Client: The target is the bacterial flagellar secretion chaperone FliS: MLASDAYAQYNRNKILTASPAELTLMLYEGCIKFINIAIKATEDKDIQKANLNIQKAEKIIDEFRRTLDFKYPVAKDFDVVYEYVGRRLIEANISKEKEILEECATHMRTMRDAWKEVMRLAPHSDASGARRQA

The starting nanobody is: EVQLVESGGGVVQPGGSLRLSCAASGFTLSERLMYWYRQAAGIERELIAAIVLDEITYYVDSVKGRFTISRDNSENTMYLQMNSLRAEDTGLYYCARPLSVLSSLFGAADAIWGQGTLVTVSS

A model of the two together, with the target as the first chain:
Amino acid sequence: MLASDAYAQYNRNKILTASPAELTLMLYEGCIKFINIAIKATEDKDIQKANLNIQKAEKIIDEFRRTLDFKYPVAKDFDVVYEYVGRRLIEANISKEKEILEECATHMRTMRDAWKEVMRLAPHSDASGARRQA
Amino acid sequence: EVQLVESGGGVVQPGGSLRLSCAASGFTLSERLMYWYRQAAGIERELIAAIVLDEITYYVDSVKGRFTISRDNSENTMYLQMNSLRAEDTGLYYCARPLSVLSSLFGAADAIWGQGTLVTVSS
């Protein structure tokens, strides 16, 4: 399943709210940041720093999984990706193979980029300010 | 049982400051994504700030630079420091633990809510 297809299904079904969309982007970018720090730490043989940042990325993945709403059919598709990345992060934390971390970052970048496209295509909604409806 | 209890609201003049607290029980606050919402009269609740891992914070543009979200994990408590308050900041402030991040994209906030604490900014 392509992340962009799953997000297109969400867009067809609902109008996105700006604040939750920006929050979701922030979580993707945070996860990618921690994975990248872990990659650098692995290259530097800094095992403690690698462990810490892998664990932070895992916590963000766990939050994504905990907050999936399975009333929406696409949630199963998202969970497949999150389960895979979560499991591979655990494996990378044991093996310290940076190639696994690079794979995880690639998947999360794909998810983030698809999310950015959904945000760009959203109907005129104010991600940066208050829009109120009665 | 899971509970959130807000406090620290009150009446303040424009330009003033308040610090809101959200005490959590029944779960470890530091392990979860947490929100602050506000609700002005006649308007639906709006997300204004969020925090995860003490390192990742989000603010809507209308409060950036004026409000700071933080938490004290030893007290299982989240805070909202509100500076340079304006009349439009008047409203009922809620903390929330989201039940679904993606479902909030469909309009309804699905979360565990506190009771709210009232902030009134008036001259």

Consultant: Every structure and outcome here is computed rather than measured, with effects judged by a score for the predicted interface.

Client: The first trial changes the binder's glutamate 55 to tyrosine and threonine 57 to tryptophan, both in CDR2. What happens?

Consultant: The pair is far inferior by the score, so the start remains the running best. Glu55 lies against FliS Phe34 and forms a salt bridge with FliS Lys56, while Thr57 grazes FliS Met26. The mutant cannot be placed reliably. Lost charge pairing or added bulk could be responsible.

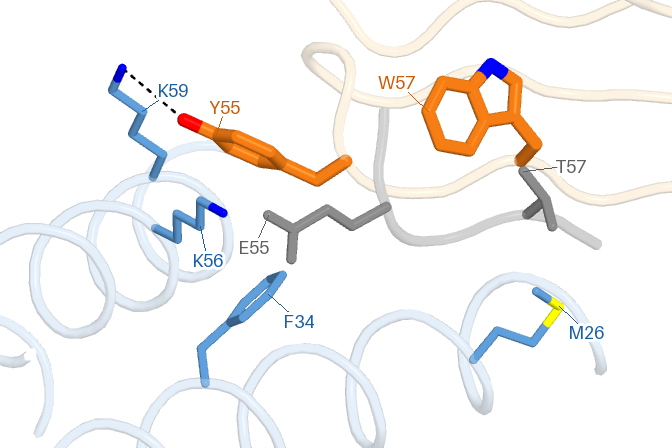
Glutamate 55 to tyrosine and threonine 57 to tryptophan near FliS Met26, Phe34 and Lys56, with old side chains gray, new ones orange and target residues blue. Here and below, any dashes link polar atoms that lie close in one sampled model; some don't hold up in repeat predictions, and the text doesn't count them.

Client: What about alanine 109 to valine, in CDR3?

Consultant: It is superior by the score and becomes the running best. Ala109 has no stable contact, whereas valine brushes FliS Pro20. The binder shifts, bringing its Leu102 against FliS Val74 and Ala75, so the benefit may come from hydrophobic packing elsewhere in the loop.

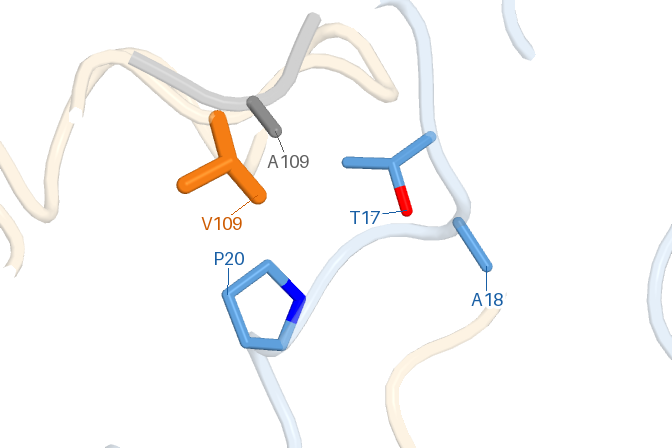
Alanine 109 to valine, near FliS Thr17, Ala18 and Pro20.

Client: And next door, alanine 108 to arginine?

Consultant: The score rates it superior, and it is carried forward. Alanine has no lasting partner, and arginine sits near FliS Lys71, a like charge that hardly explains the gain. New packing of binder Leu105 against FliS Met119 may contribute.

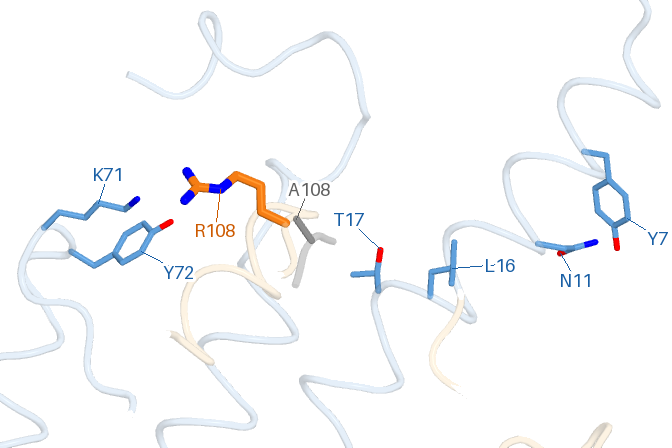
Alanine 108 to arginine, with FliS Lys71 and Tyr72 among its neighbours.

Client: How does glutamate 31 to glycine, in CDR1, fare with threonine 57 to isoleucine?

Consultant: This variant is superior, so both mutations join the running best. Glu31 makes a backbone hydrogen bond to FliS Arg66, while glycine only skims that residue and FliS Glu63 here. Ile57, like threonine, scarcely reaches FliS Met26. Binder Tyr58 gains a hydrogen bond to the backbone of FliS Ala18, but neither mutation can be credited separately.

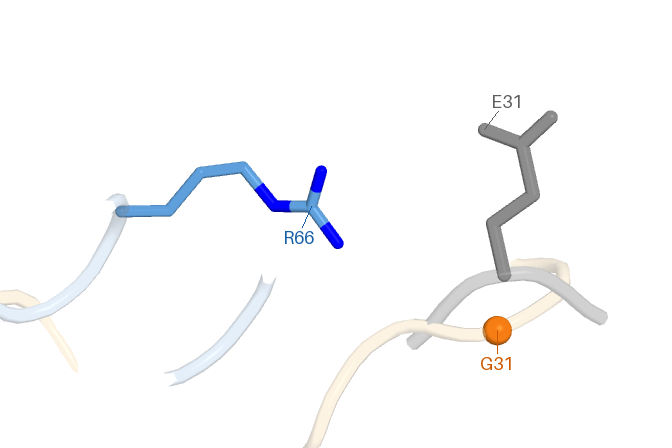
Glutamate 31 to glycine, beside FliS Arg66.

Client: What does leucine 105 to threonine do in CDR3?

Consultant: It makes the design far inferior, and leucine stays. Leu105 nestles against FliS Ala21, Met119 and Ala122. Threonine meets FliS Trp115 instead, in a shifted pose where binder Arg32 loses its salt bridge to FliS Glu63. A shorter, polar side chain probably suits this hydrophobic patch poorly.

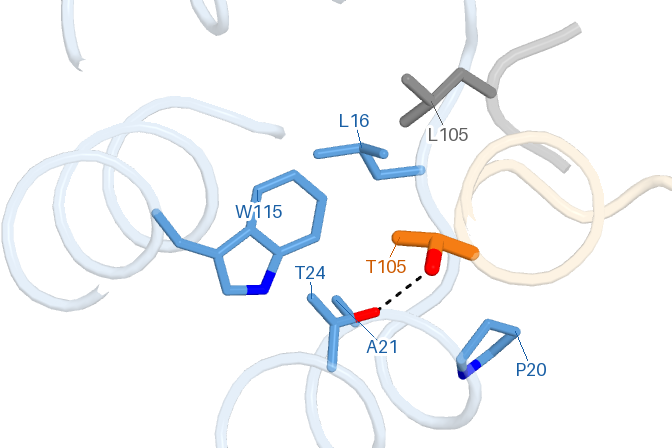
Leucine 105 to threonine, near FliS Pro20, Ala21 and Trp115.

Client: Suppose we change tyrosine 58 to tryptophan in CDR2 and phenylalanine 106 to glycine in CDR3?

Consultant: By the score, that is far inferior to the running best. Tyr58 rests on FliS Ala18, Leu23 and Met26, but tryptophan keeps only Met26 and lacks the hydrogen bond. Phe106 lies against FliS Tyr72 and makes a backbone hydrogen bond to FliS His124, and glycine does neither. The pose moves, and this trial cannot apportion the damage.

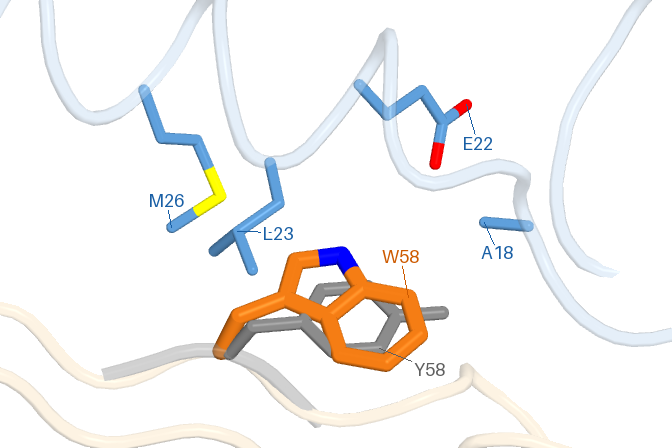
Tyrosine 58 to tryptophan, near FliS Ala18, Leu23 and Met26.

Client: And tyrosine 58 to aspartate with arginine 108 to alanine?

Consultant: Also far inferior, so neither is kept. Asp58 retains only FliS Leu23, and Ala108 gives up the hydrogen bond that arginine makes to FliS Tyr72 in the running best. A charge on a largely nonpolar surface may be costly, as may the missing bonds.

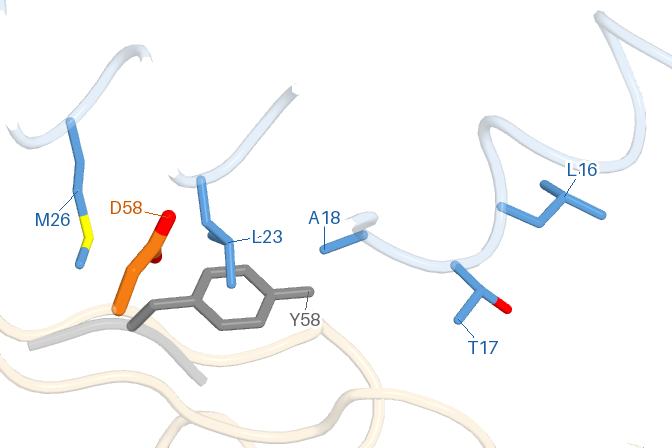
Tyrosine 58 to aspartate, beside FliS Ala18, Leu23 and Met26.

Client: How about tyrosine 58 to phenylalanine with phenylalanine 106 to valine?

Consultant: The result is far inferior, and the running best stands. Phe58 still covers FliS Leu23 and Met26 but has no hydroxyl for the target's Ala18 backbone. Val106 makes only glancing contact with FliS Tyr72. The lost hydroxyl, the lost aromatic ring or both could matter.

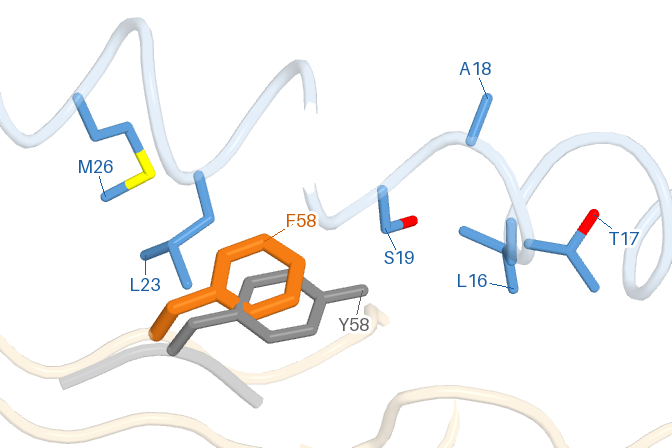
Tyrosine 58 to phenylalanine, with FliS Ala18, Leu23 and Met26.

Client: What comes of arginine 32 to tyrosine, in CDR1, plus leucine 105 to threonine?

Consultant: A far inferior score, so both are dropped. Arg32 pairs with FliS Glu63 and leans on FliS Arg66. In the shifted pose, neither Tyr32 nor Thr105 holds a steady contact. Since Thr105 is already very damaging alone, the cost of replacing arginine is unclear.

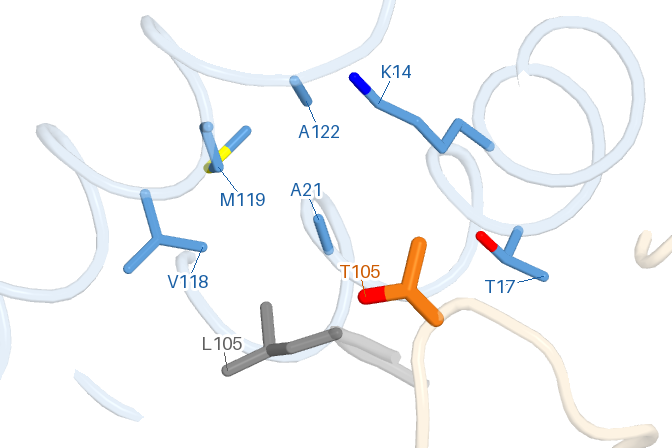
Leucine 105 to threonine, near FliS Ala21, Met119 and Ala122.

Client: And aspartate 110 to lysine, in CDR3?

Consultant: That is inferior by the score, and aspartate stays. Asp110 forms a salt bridge with FliS Lys71 while sitting near the like charge of FliS Asp69. Lysine bridges to Asp69 instead, but binder Tyr58 loses its hydrogen bond and binder Leu105 some packing. Swapping salt bridges apparently does not cover those losses.

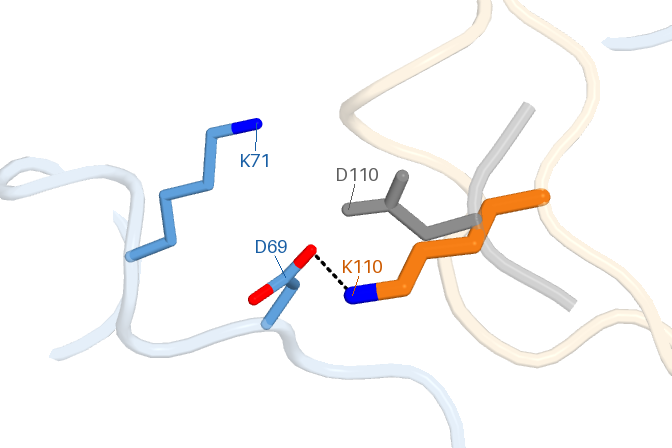
Aspartate 110 to lysine, beside FliS Asp69 and Lys71.

Client: What about proline 98 to glutamine, in the same loop?

Consultant: The score is essentially unchanged, so proline is retained. Proline grazes FliS Thr67, and glutamine grazes both that and FliS Pro20, suggesting a peripheral position. Binder Arg32 loses its salt bridge here without an evident net penalty.

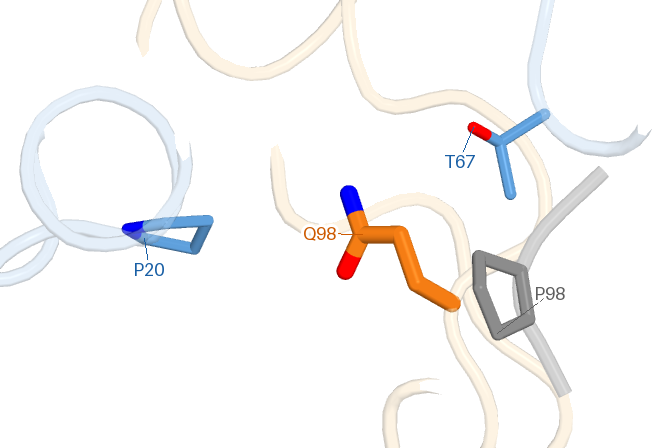
Proline 98 to glutamine, near FliS Pro20 and Thr67.

Client: How does phenylalanine 106 to glycine do alone?

Consultant: It is far inferior and is not kept. The contacts with FliS Tyr72 and His124 vanish, and binder Leu105 leaves FliS Ala21. Glycine removes the ring and may also loosen the loop. This mutation could by itself account for the earlier drop alongside Trp58.

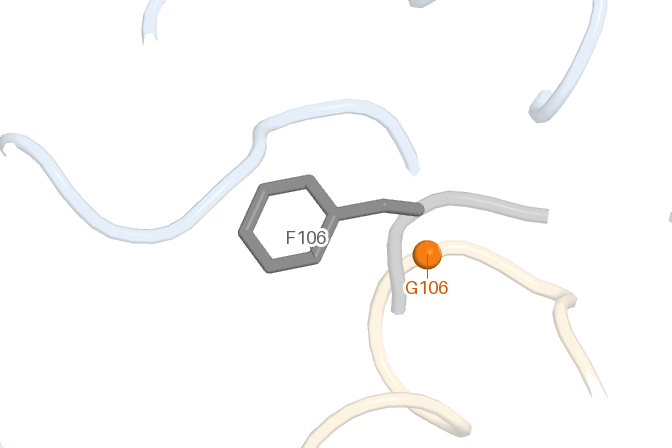
Phenylalanine 106 to glycine, with no target residue near enough to draw.

Client: And tyrosine 35 to phenylalanine, in CDR1?

Consultant: The score marks it far inferior, so tyrosine remains. Tyr35 contacts FliS Pro20 and Leu23, while phenylalanine keeps only Leu23. The binder repositions, losing its Arg32 salt bridge and Tyr58 hydrogen bond. The hydroxyl may help set the pose, though the contacts do not show how.

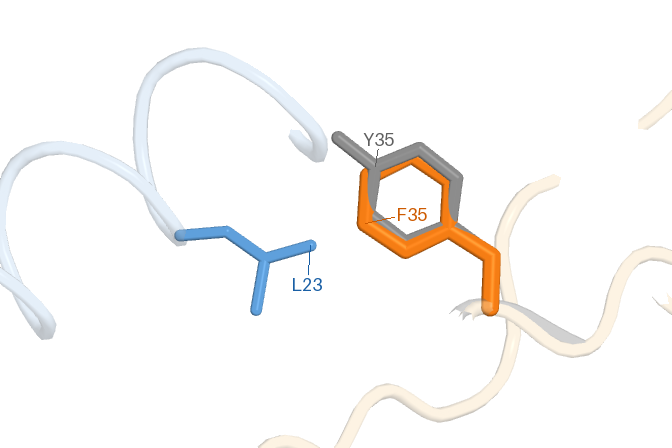
Tyrosine 35 to phenylalanine, beside FliS Leu23.

Client: What does valine 52 to phenylalanine do in CDR2?

Consultant: It gives a superior design, the new running best. Valine touches FliS Leu27, whereas phenylalanine lies against FliS Lys59, Ile60 and Glu63. The larger ring plausibly covers more of that helix, including the nonpolar stems of its charged side chains.

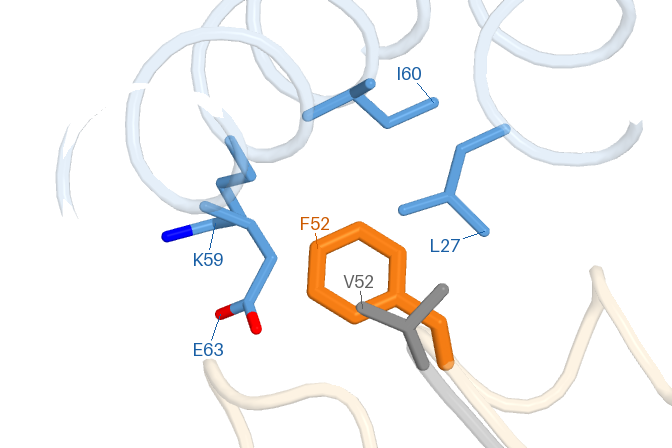
Valine 52 to phenylalanine, among FliS Leu27, Lys59, Ile60 and Glu63.

Client: And glycine 107 to leucine, in CDR3?

Consultant: Far inferior by the score, so glycine stays. Gly107 lightly brushes FliS His124. Leucine presses on FliS Thr17, the pose changes, and binder Glu46 and Tyr58 lose their Thr17 contact and Ala18 hydrogen bond, respectively. There may be little room for a bulky side chain.

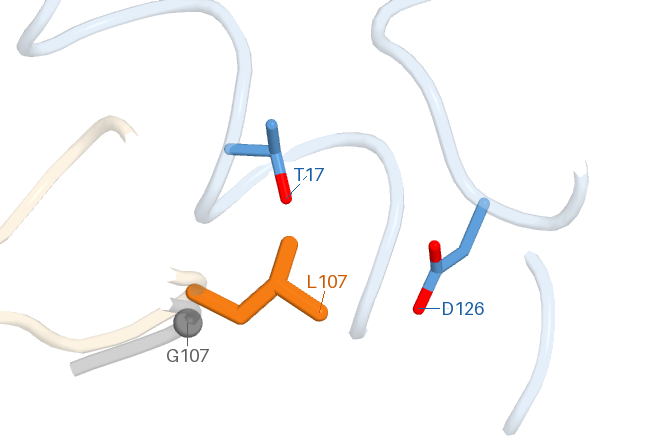
Glycine 107 to leucine, near FliS Thr17 and Asp126.

Client: How about glycine 31 to serine with tyrosine 58 to tryptophan?

Consultant: The pair is about level with the running best and is not adopted. Gly31 by now makes a backbone hydrogen bond to FliS Arg66, which serine only skims. Trp58 loses tyrosine's hydrogen bond but still covers FliS Ala18, Leu23 and Met26, suggesting that the bond is dispensable when a large ring preserves the packing.

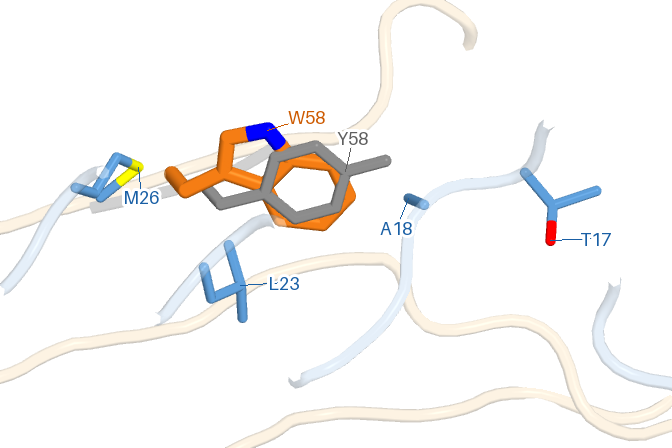
Tyrosine 58 to tryptophan, beside FliS Thr17, Ala18, Leu23 and Met26.

Client: Which design ranks highest overall?

Consultant: The one carrying Gly31, Phe52, Ile57, Arg108 and Val109. It is far superior to the start by the score, and its interface is confidently predicted: EVQLVESGGGVVQPGGSLRLSCAASGFTLSGRLMYWYRQAAGIERELIAAIFLDEIIYYVDSVKGRFTISRDNSENTMYLQMNSLRAEDTGLYYCARPLSVLSSLFGRVDAIWGQGTLVTVSS

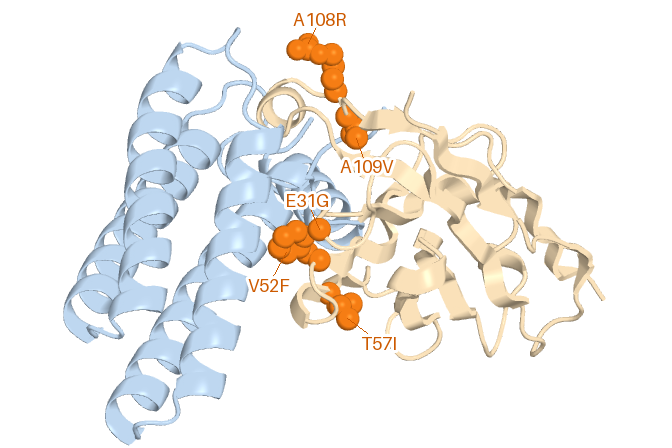
The whole final complex, with FliS pale blue, the binder pale orange and side chains that differ from the start as orange spheres.

Client: So what does FliS want from a binder?

Consultant: The predictions favor broad hydrophobic and aromatic packing. Single mutations support leucine at binder position 105 against FliS Ala21, Met119 and Ala122, phenylalanine at 106 against FliS Tyr72, and tyrosine at 35 over FliS Pro20 and Leu23. They also support phenylalanine at 52 along the helix bearing FliS Ile60, arginine at 108 near FliS Tyr72, and valine at 109 by FliS Pro20.

Paired mutations give less certain support to a large aromatic at binder position 58, and to binder Glu55 and Arg32 opposite FliS Lys56 and Glu63.

The predictions disfavor shrinking binder residues 105 or 106, removing the hydroxyl at 35, adding bulk at 107 and reversing the charge at 110. At those last two positions, a new contact seems not to repay the disturbance to existing ones.